Substitutions in a nanobody designed against ribosomal protein uS4

The target is small ribosomal subunit protein uS4 from Agathobacter rectalis: MAVNKVPVLKRCRSLGLEPSYLGYDKKSRRNLTRANRKVSEYGLQLREKQKAKFIYGVLEKPFRNYYKKADQMKGLTGLNLMTILESRIDNVIFRLGFARTRKEARQIVDHKFVTVNGKVVNIPSYLVKAGDVIEIKESKKNTQRMKDIVEVAGGRIVPEWLDVDAEKLQGTVKDLPTREQIDVPVDEMLIVELYSK

The starting nanobody, numbered sequentially along the chain, is: QVQLQESGGGLEQPGGSLRLSCATSGVTSNIFLMGWYRQAPGKQRELVATFNVDGDTKYADFVEGRFTISRDNAKNTVYLQMNGLRPEDTAVYYCHAERLDGDFTDSSQYWGQGTQVTVSS

Predicted starting complex, target first:
């Protein structure tokens, strides 16, 4: 995707979404007006899945596995799916303001910048639990990279289900999120409908 | 903008075969759904087969295993292999694509000009 040259923030604004979508999940109305007519119902469901996968940076195989897990859990499958996706450590690092994008958050996790309860976690798909303490490793806190990240992302609104101590570059998972606490513009019911066929 | 060009239509006998091709050109990034529709005279356009970006295929019930959709990623071309042709398969066959914008929040669809398939008894 050759998006580095495109002003993503302006195109994503048509959704009325948080800056987290404006920089990386750029929204644009294409100048291809002739092709901008209605889409199939299957296409709408499929689009919603592709949007969720794009936002969280999850490929089809793990995404389908998350759906299967969500479907087997008590409660609403769509909510369970969104909770699983939101609980990924790469997403949490992004939400805490310790990365400028979820893609960068994955790199930070891969590069062993992150501890959970004092132990290094280098798997971006690690699912956090209530009570987890997530911290940028002490040896990495004063790197130029982390200083640059904090300058750009440090003002990010942290969702209510997380606490952040910006000075320590530390976050705490209070509880796993409710749907209202997941600020992601995805209609998860369309995704459930797509997979339940 | 995406441009779709069908080829491979023609006249065939019942039980015969045709292979339809749909070449894509223009802005082809983020095409996430492609497939074939058909429209017989006096009837509504109906789905024949689709192939999505995740590797899933869907076929209309009337296909009954006779048609196979496939893709050549290197050529940006989608095929419909049509075997066991019947007179009721006579229609204009349209290539169809849906494309996501770069932030995946909106989409557009595109149609080819159509290729005639005629199966005469």
């Amino acid at each position: 995707m050759a998006v580095n040259k495109v002003p993503v923030l302006k195109r994503c604004r048509s959704l009325g979404l948080e800056p987290s979508y404006l920089g990386y999940d750029k929204k644009s109305r294409r100048n291809l007006t002739r092709a901008n007519r209605k889409v199939s119902e299957y296409g709408l469901q499929l689009r919603e899945k592709q949007k969720a996968k794009f936002i969280y940076g999850v490929l089809e195989k793990p995404f389908r596995n998350y759906y299967k897990k969500a479907d087997q859990m008590k409660g609403l499958t769509g909510l369970n799916l969104m909770t699983i996706l939101e609980s990924r450590i790469d997403n949490v690092i992004f939400r805490l303001g310790f990365a400028r994008t979820r893609k960068e958050a994955r790199q930070i996790v891969d590069h062993k910048f992150v501890t959970v309860n004092g132990k290094v976690v280098n798997i971006p798909s690690y699912l956090v639990k209530a009570g987890d303490v997530i911290e940028i490793k002490e040896s990495k806190k004063n790197t130029q990279r982390m200083k640059d990240i904090v300058e750009v992302a440090g003002g990010r609104i942290v969702p209510e289900w997380l606490d952040v101590d910006a000075e320590k570059l530390q976050g705490t998972v209070k509880d796993l999120p409710t749907r209202e606490q997941i600020d992601v513009p995805v209609d998860e019911m369309l995704i459930v409908e797509l997979y339940s066929k | 903008q995406v441009q779709l060009q069908e080829s491979g239509g023609g006249l065939e006998q019942p039980g015969g075969s045709l292979r339809l091709s749909c070449a894509t050109s223009g802005v082809t990034s983020n095409i996430f759904l492609m497939g074939w529709y058909r429209q017989a005279p006096g009837k509504q356009r109906e789905l024949v087969a689709t192939f999505n970006v995740d590797g899933d295929t869907k076929y209309a019930d009337f296909v009954e295993g006779r048609f196979t959709i496939s893709r050549d990623n290197a050529k940006n071309t989608v095929y419909l292999q049509m075997n066991g042709l019947r007179p009721e398969d006579t229609a204009v066959y349209y290539c169809h694509a849906e494309r996501l914008d770069g932030d995946f929040t909106d989409s557009s669809q595109y149609w080819g000009q159509g290729t005639q398939v005629t199966v005469s008894s």

All structures and binding outcomes here are predicted by computation rather than measured.

The first trial changes binder serine 108 to valine, and predicted binding goes down sharply. Ser108, in CDR3, has no consistent target contact, and the variant cannot be placed reliably, so the contacts do not explain the loss. The starting design remains the incumbent, the best design so far.

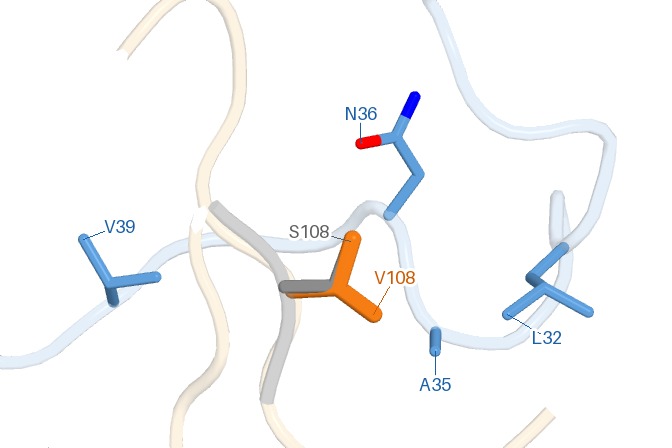
Serine 108 to valine, overlaid on the earlier pose near target Ala35, Asn36 and Val39, with the old side chain gray, the new one orange and target residues blue. Each close-up shows one of several predicted models, with close polar atoms joined by dashes; a bond that most other predictions lack is treated as absent in the text.

Changing asparagine 52 to aspartate appears to improve predicted binding. Asn52, in CDR2, hydrogen-bonds to target Tyr42 and rests against target Leu46. Aspartate keeps these contacts and also packs against Tyr42, as does binder Thr50 in the shifted pose. The similarly sized carboxylate may make a better partner for the tyrosine hydroxyl. This variant becomes the incumbent.

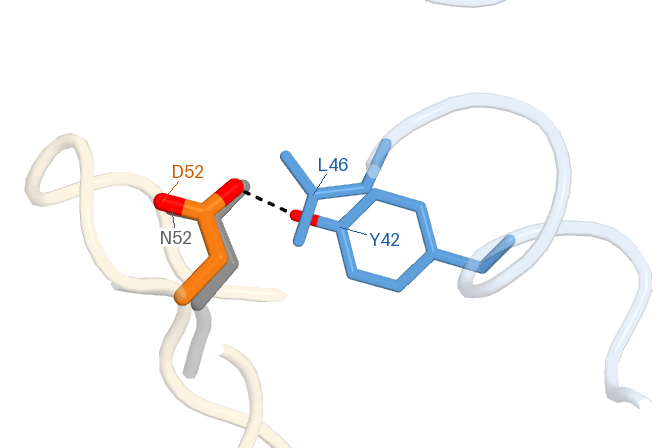
Asparagine 52 to aspartate, with target Tyr42 and Leu46.

In modelled binding, the phenylalanine 32 to leucine variant is essentially unchanged. Phe32, in CDR1, lies against Gly43, Leu46 and Arg47 on a target helix. Leucine, in a different pose, still reaches Leu46 and Arg47, suggesting that the aromatic ring is dispensable. The incumbent keeps Phe32.

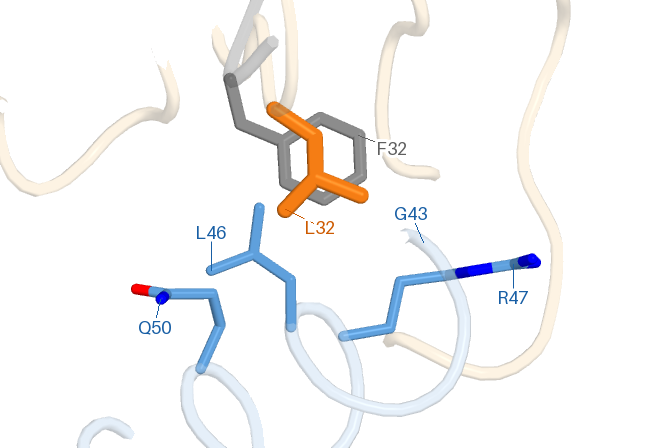
Phenylalanine 32 to leucine near target Gly43, Leu46 and Arg47, with the old binder overlaid on the new pose.

With phenylalanine 104 to tryptophan, predicted binding falls steeply. Phe104, in CDR3, contacts target Gln50, Lys51 and Phe54, while the larger indole trades Gln50 for Ile55. The pose shifts, binder Thr50 leaves target Tyr42, and binder Glu98 loses a hydrogen bond to target Ser40. Accommodating the ring may therefore cost contacts elsewhere. The incumbent stands.

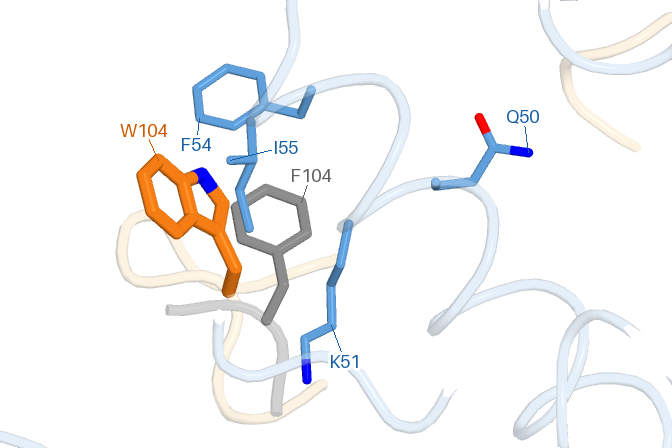
Phenylalanine 104 to tryptophan, with target Gln50, Lys51, Phe54 and Ile55.

Pairing lysine 58 to arginine with phenylalanine 104 to aspartate appears to improve computed binding. Lys58, in CDR2, lies against target Tyr42. Arginine, with its broader hydrogen-bonding group, keeps that contact, reaches target Lys197 and bonds to the backbone of target Leu194. Asp104 gives up the phenylalanine's packing and only grazes target Arg34 as the pose shifts. Neither substitution can be credited alone, and both enter the incumbent.

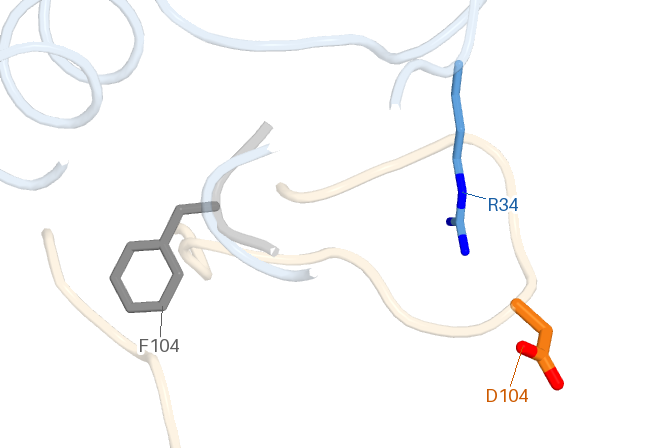
Phenylalanine 104 to aspartate near target Arg34, with the old binder overlaid on the new pose.

In predicted binding, the leucine 100 to phenylalanine variant is impaired. Leu100, in CDR3, now sits against target Ser14, Leu15 and Arg47, and its backbone hydrogen-bonds to Arg47. Phenylalanine keeps the packing but loses that bond, and binder Phe32 also loses contact with Arg47. The disturbance around this arginine may outweigh the gains, which include a salt bridge from binder Asp103 to target Arg13. Leu100 stays.

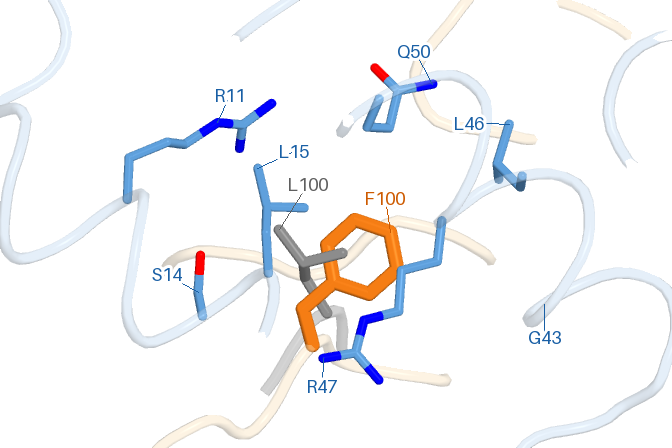
Leucine 100 to phenylalanine, with target Ser14, Leu15 and Arg47.

When aspartate 54 to lysine is combined with aspartate 56 to asparagine, expected binding drops greatly. In the incumbent's CDR2, Asp54 forms salt bridges with target Lys49 and Lys53 and a hydrogen bond with target Gln50, while Asp56 pairs with target Arg64. The variant has no reliable placement. Although both aspartates lie near the like charge of target Glu60, reversing one charge and removing the other probably spoils the match to a mostly basic patch. The individual effects are unresolved, and both aspartates stay.

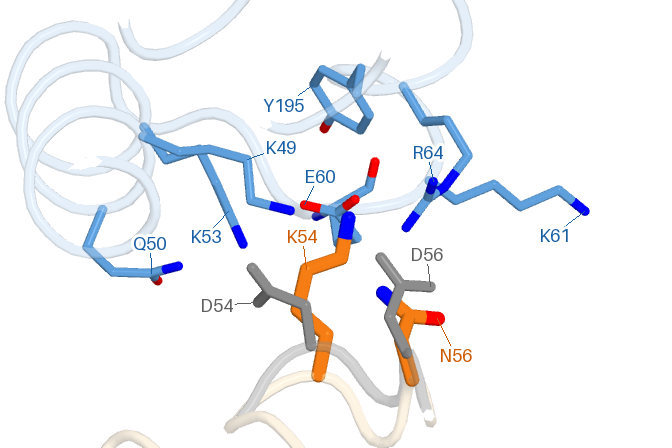
Aspartate 54 to lysine and aspartate 56 to asparagine, overlaid on the earlier pose near target Lys49, Lys53, Glu60 and Arg64.

Changing leucine 33 to valine appears to impair modelled binding severely. Leu33, in CDR1, spans target Tyr42 and Leu46, a turn apart on the helix. The shorter valine touches only Tyr42, suggesting a poorer fit to this hydrophobic surface. The incumbent is retained.

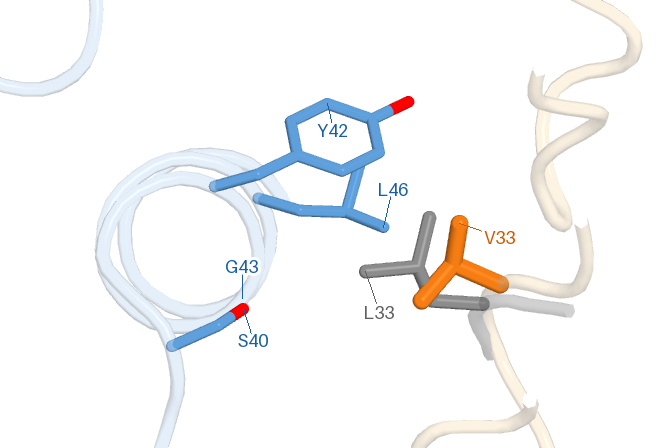
Leucine 33 to valine, with target Tyr42, Gly43 and Leu46.

The variant combining glycine 102 to tyrosine with serine 108 to threonine is impaired in predicted binding. Gly102, in CDR3, only brushes target Arg34 and Arg37, whereas tyrosine lies against target Ser14, Leu15, Gly16, Leu32 and Arg47. Ser108 by now hydrogen-bonds to the backbone of target Lys38, and threonine keeps this bond while adding contact with target Arg37. These gains do not explain the decline, which cannot be assigned to either substitution. Neither is kept.

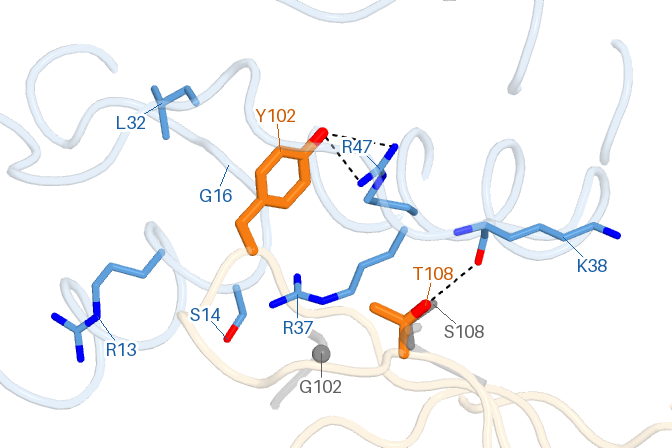
Glycine 102 to tyrosine and serine 108 to threonine near target Ser14, Arg37, Lys38 and Arg47, with the old binder overlaid on the new pose.

With leucine 33 to isoleucine, computed binding goes down sharply. Both isomers contact target Tyr42 and Leu46, so a lost partner is not the explanation. Isoleucine, like valine, branches next to the backbone, and that shape may fit poorly here. Leu33 remains.

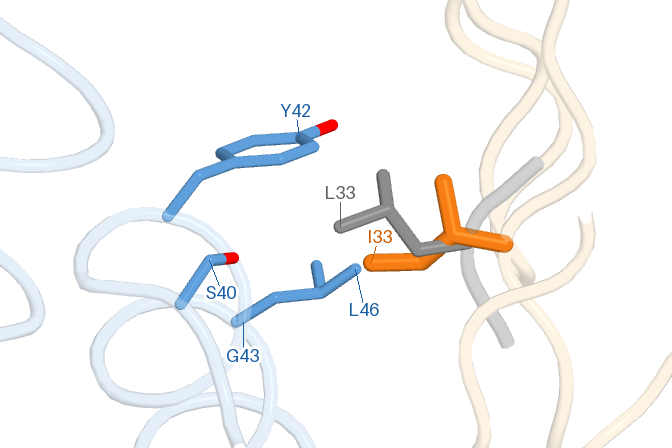
Leucine 33 to isoleucine, with target Tyr42, Gly43 and Leu46.

Phenylalanine 32 to leucine, tried on the present incumbent, appears to improve predicted binding. The ring touches target Gly43, Leu46 and Arg47, while leucine touches only Arg47. Elsewhere, binder Asp56 is no longer close to target Glu60, which may ease repulsion. The same substitution was neutral before Arg58 and Asp104 arrived, so its value seems to depend on the surrounding design. Leu32 joins the incumbent.

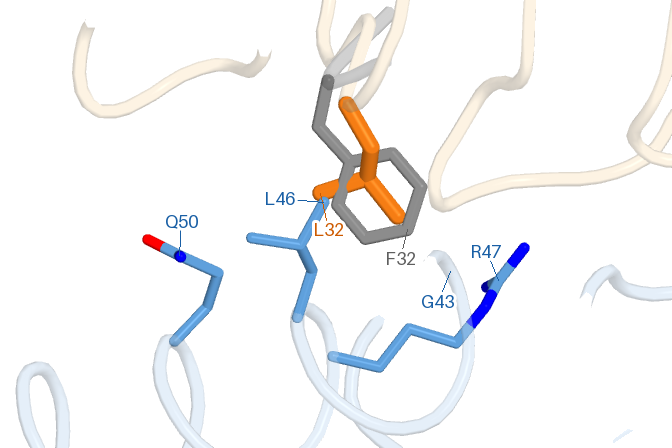
Phenylalanine 32 to leucine, with target Gly43, Leu46, Arg47 and Gln50.

In modelled binding, the variant changing binder leucine 32 to tyrosine is impaired. Tyrosine keeps the contact with target Arg47 and adds target Leu46 and Gln50, so lost packing cannot account for the result. Together with the preceding trial, this suggests that the position now suits a smaller aliphatic side chain better than a ring. The incumbent holds.

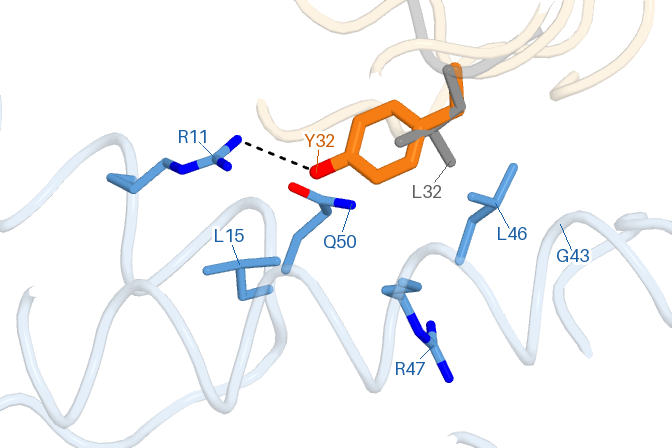
Binder leucine 32 to tyrosine, with target Leu46, Arg47 and Gln50.

With arginine 58 to asparagine and threonine 105 to serine together, predicted binding falls a long way. In this incumbent Arg58 packs only against target Tyr42, which the shorter asparagine scarcely reaches. Thr105, in CDR3, has no persistent contact, while the Ser105 backbone hydrogen-bonds to target Arg37. The pose shifts, and binder Asp56 again approaches target Glu60. Reduced packing at Tyr42 is a plausible cause, but the trial does not separate the substitutions. Both are discarded.

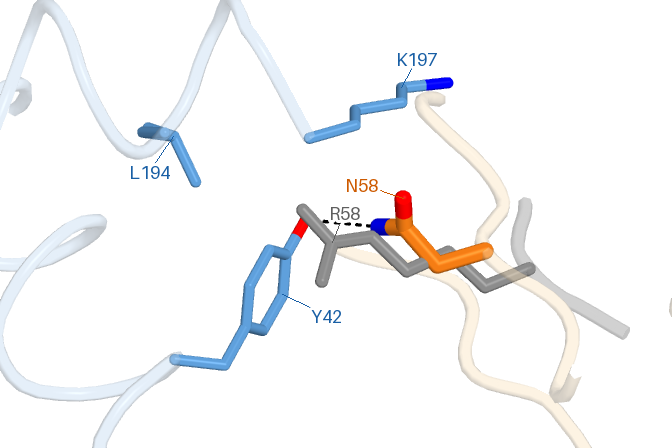
Arginine 58 to asparagine, with target Tyr42, Leu194 and Lys197.

Changing valine 53 to glutamine appears to impair computed binding greatly. Val53, in CDR2, only skims target Gln50, whereas glutamine packs against it and forms a hydrogen bond. The backbones of binder Gly102 and Asp103 also gain bonds to target Arg34. These added contacts leave the loss unexplained, and Val53 stays.

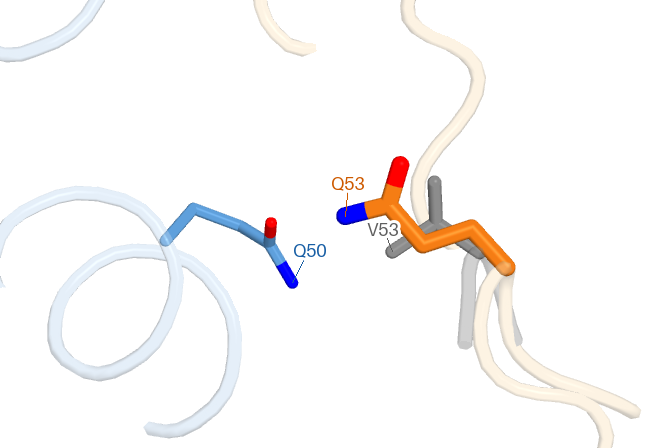
Valine 53 to glutamine, with target Gln50.

In predicted binding, the leucine 33 to alanine variant is severely impaired. Alanine touches target Tyr42 but no longer reaches target Leu46, and binder Asp52 loses both its hydrogen bond and its packing with Tyr42. Binder Leu32 picks up Leu46, apparently without compensating. Taken with valine and isoleucine, this suggests that position 33 needs both leucine's reach and its shape. The incumbent is unchanged.

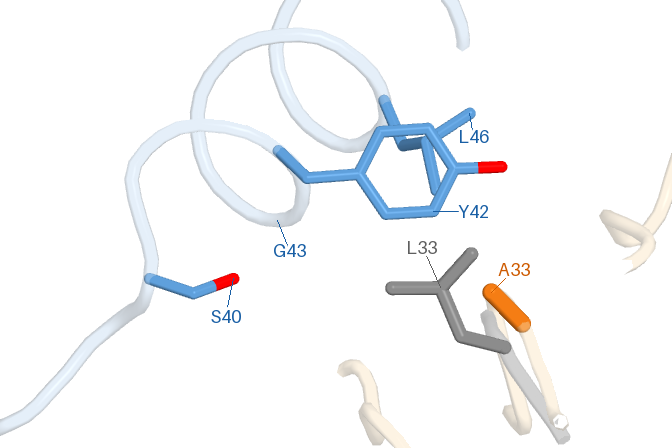
Leucine 33 to alanine, with target Tyr42, Gly43 and Leu46.

With valine 53 to glycine, expected binding drops steeply. The faint contact with target Gln50 disappears, binder Asp52 stops packing against target Tyr42, and binder Asp56 comes near target Glu60. Since glutamine also fares poorly, the compact, branched valine may serve mainly to shape CDR2 for its neighbors. Val53 is retained.

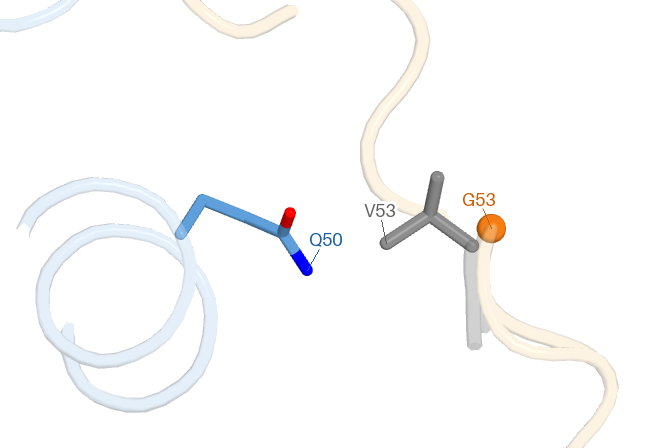
Valine 53 to glycine, with target Gln50.

The best design overall carries phenylalanine 32 to leucine, asparagine 52 to aspartate, lysine 58 to arginine and phenylalanine 104 to aspartate. It is predicted to bind far better than the starting nanobody, and its interface is modelled with confidence.

Its sequence is: QVQLQESGGGLEQPGGSLRLSCATSGVTSNILLMGWYRQAPGKQRELVATFDVDGDTRYADFVEGRFTISRDNAKNTVYLQMNGLRPEDTAVYYCHAERLDGDDTDSSQYWGQGTQVTVSS

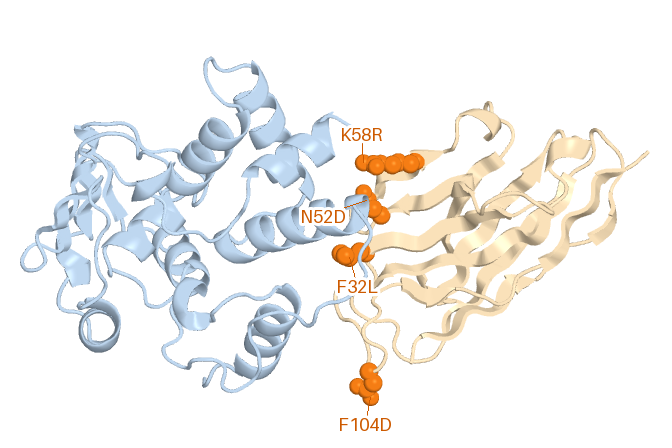
The whole final complex, with the target pale blue, the binder pale orange and the side chains that differ from the start as orange spheres.

Against this target, the predictions favor a binder built around the helix face bearing Tyr42 and Leu46. Binder Leu33 and Asp52 contact both, the aspartate supplying a hydrogen bond to the tyrosine, while binder Thr50 and the long Arg58 also pack against it. Nearby, they favor acidic side chains at binder positions 54 and 56, facing target Lys49, Lys53 and Arg64. Around target Arg47, leucine is preferred to the aromatic residues tried at binder positions 32 and 100. Hydrogen bonds complete the interface, from binder Glu98 to target Ser40, the binder Arg99 backbone to target Arg47, and binder Ser108 to the target Lys38 backbone. Val53 is worth keeping despite its slight contact, and the gain from Arg58 and Asp104 is supported only as a pair.

The predictions disfavor shortening or rebranching binder Leu33, removing the acidic pair, and placing tryptophan at position 104 or valine at 108. They also caution against enlarging a side chain merely to touch more of the target, since several variants gain contacts yet are predicted to bind less well.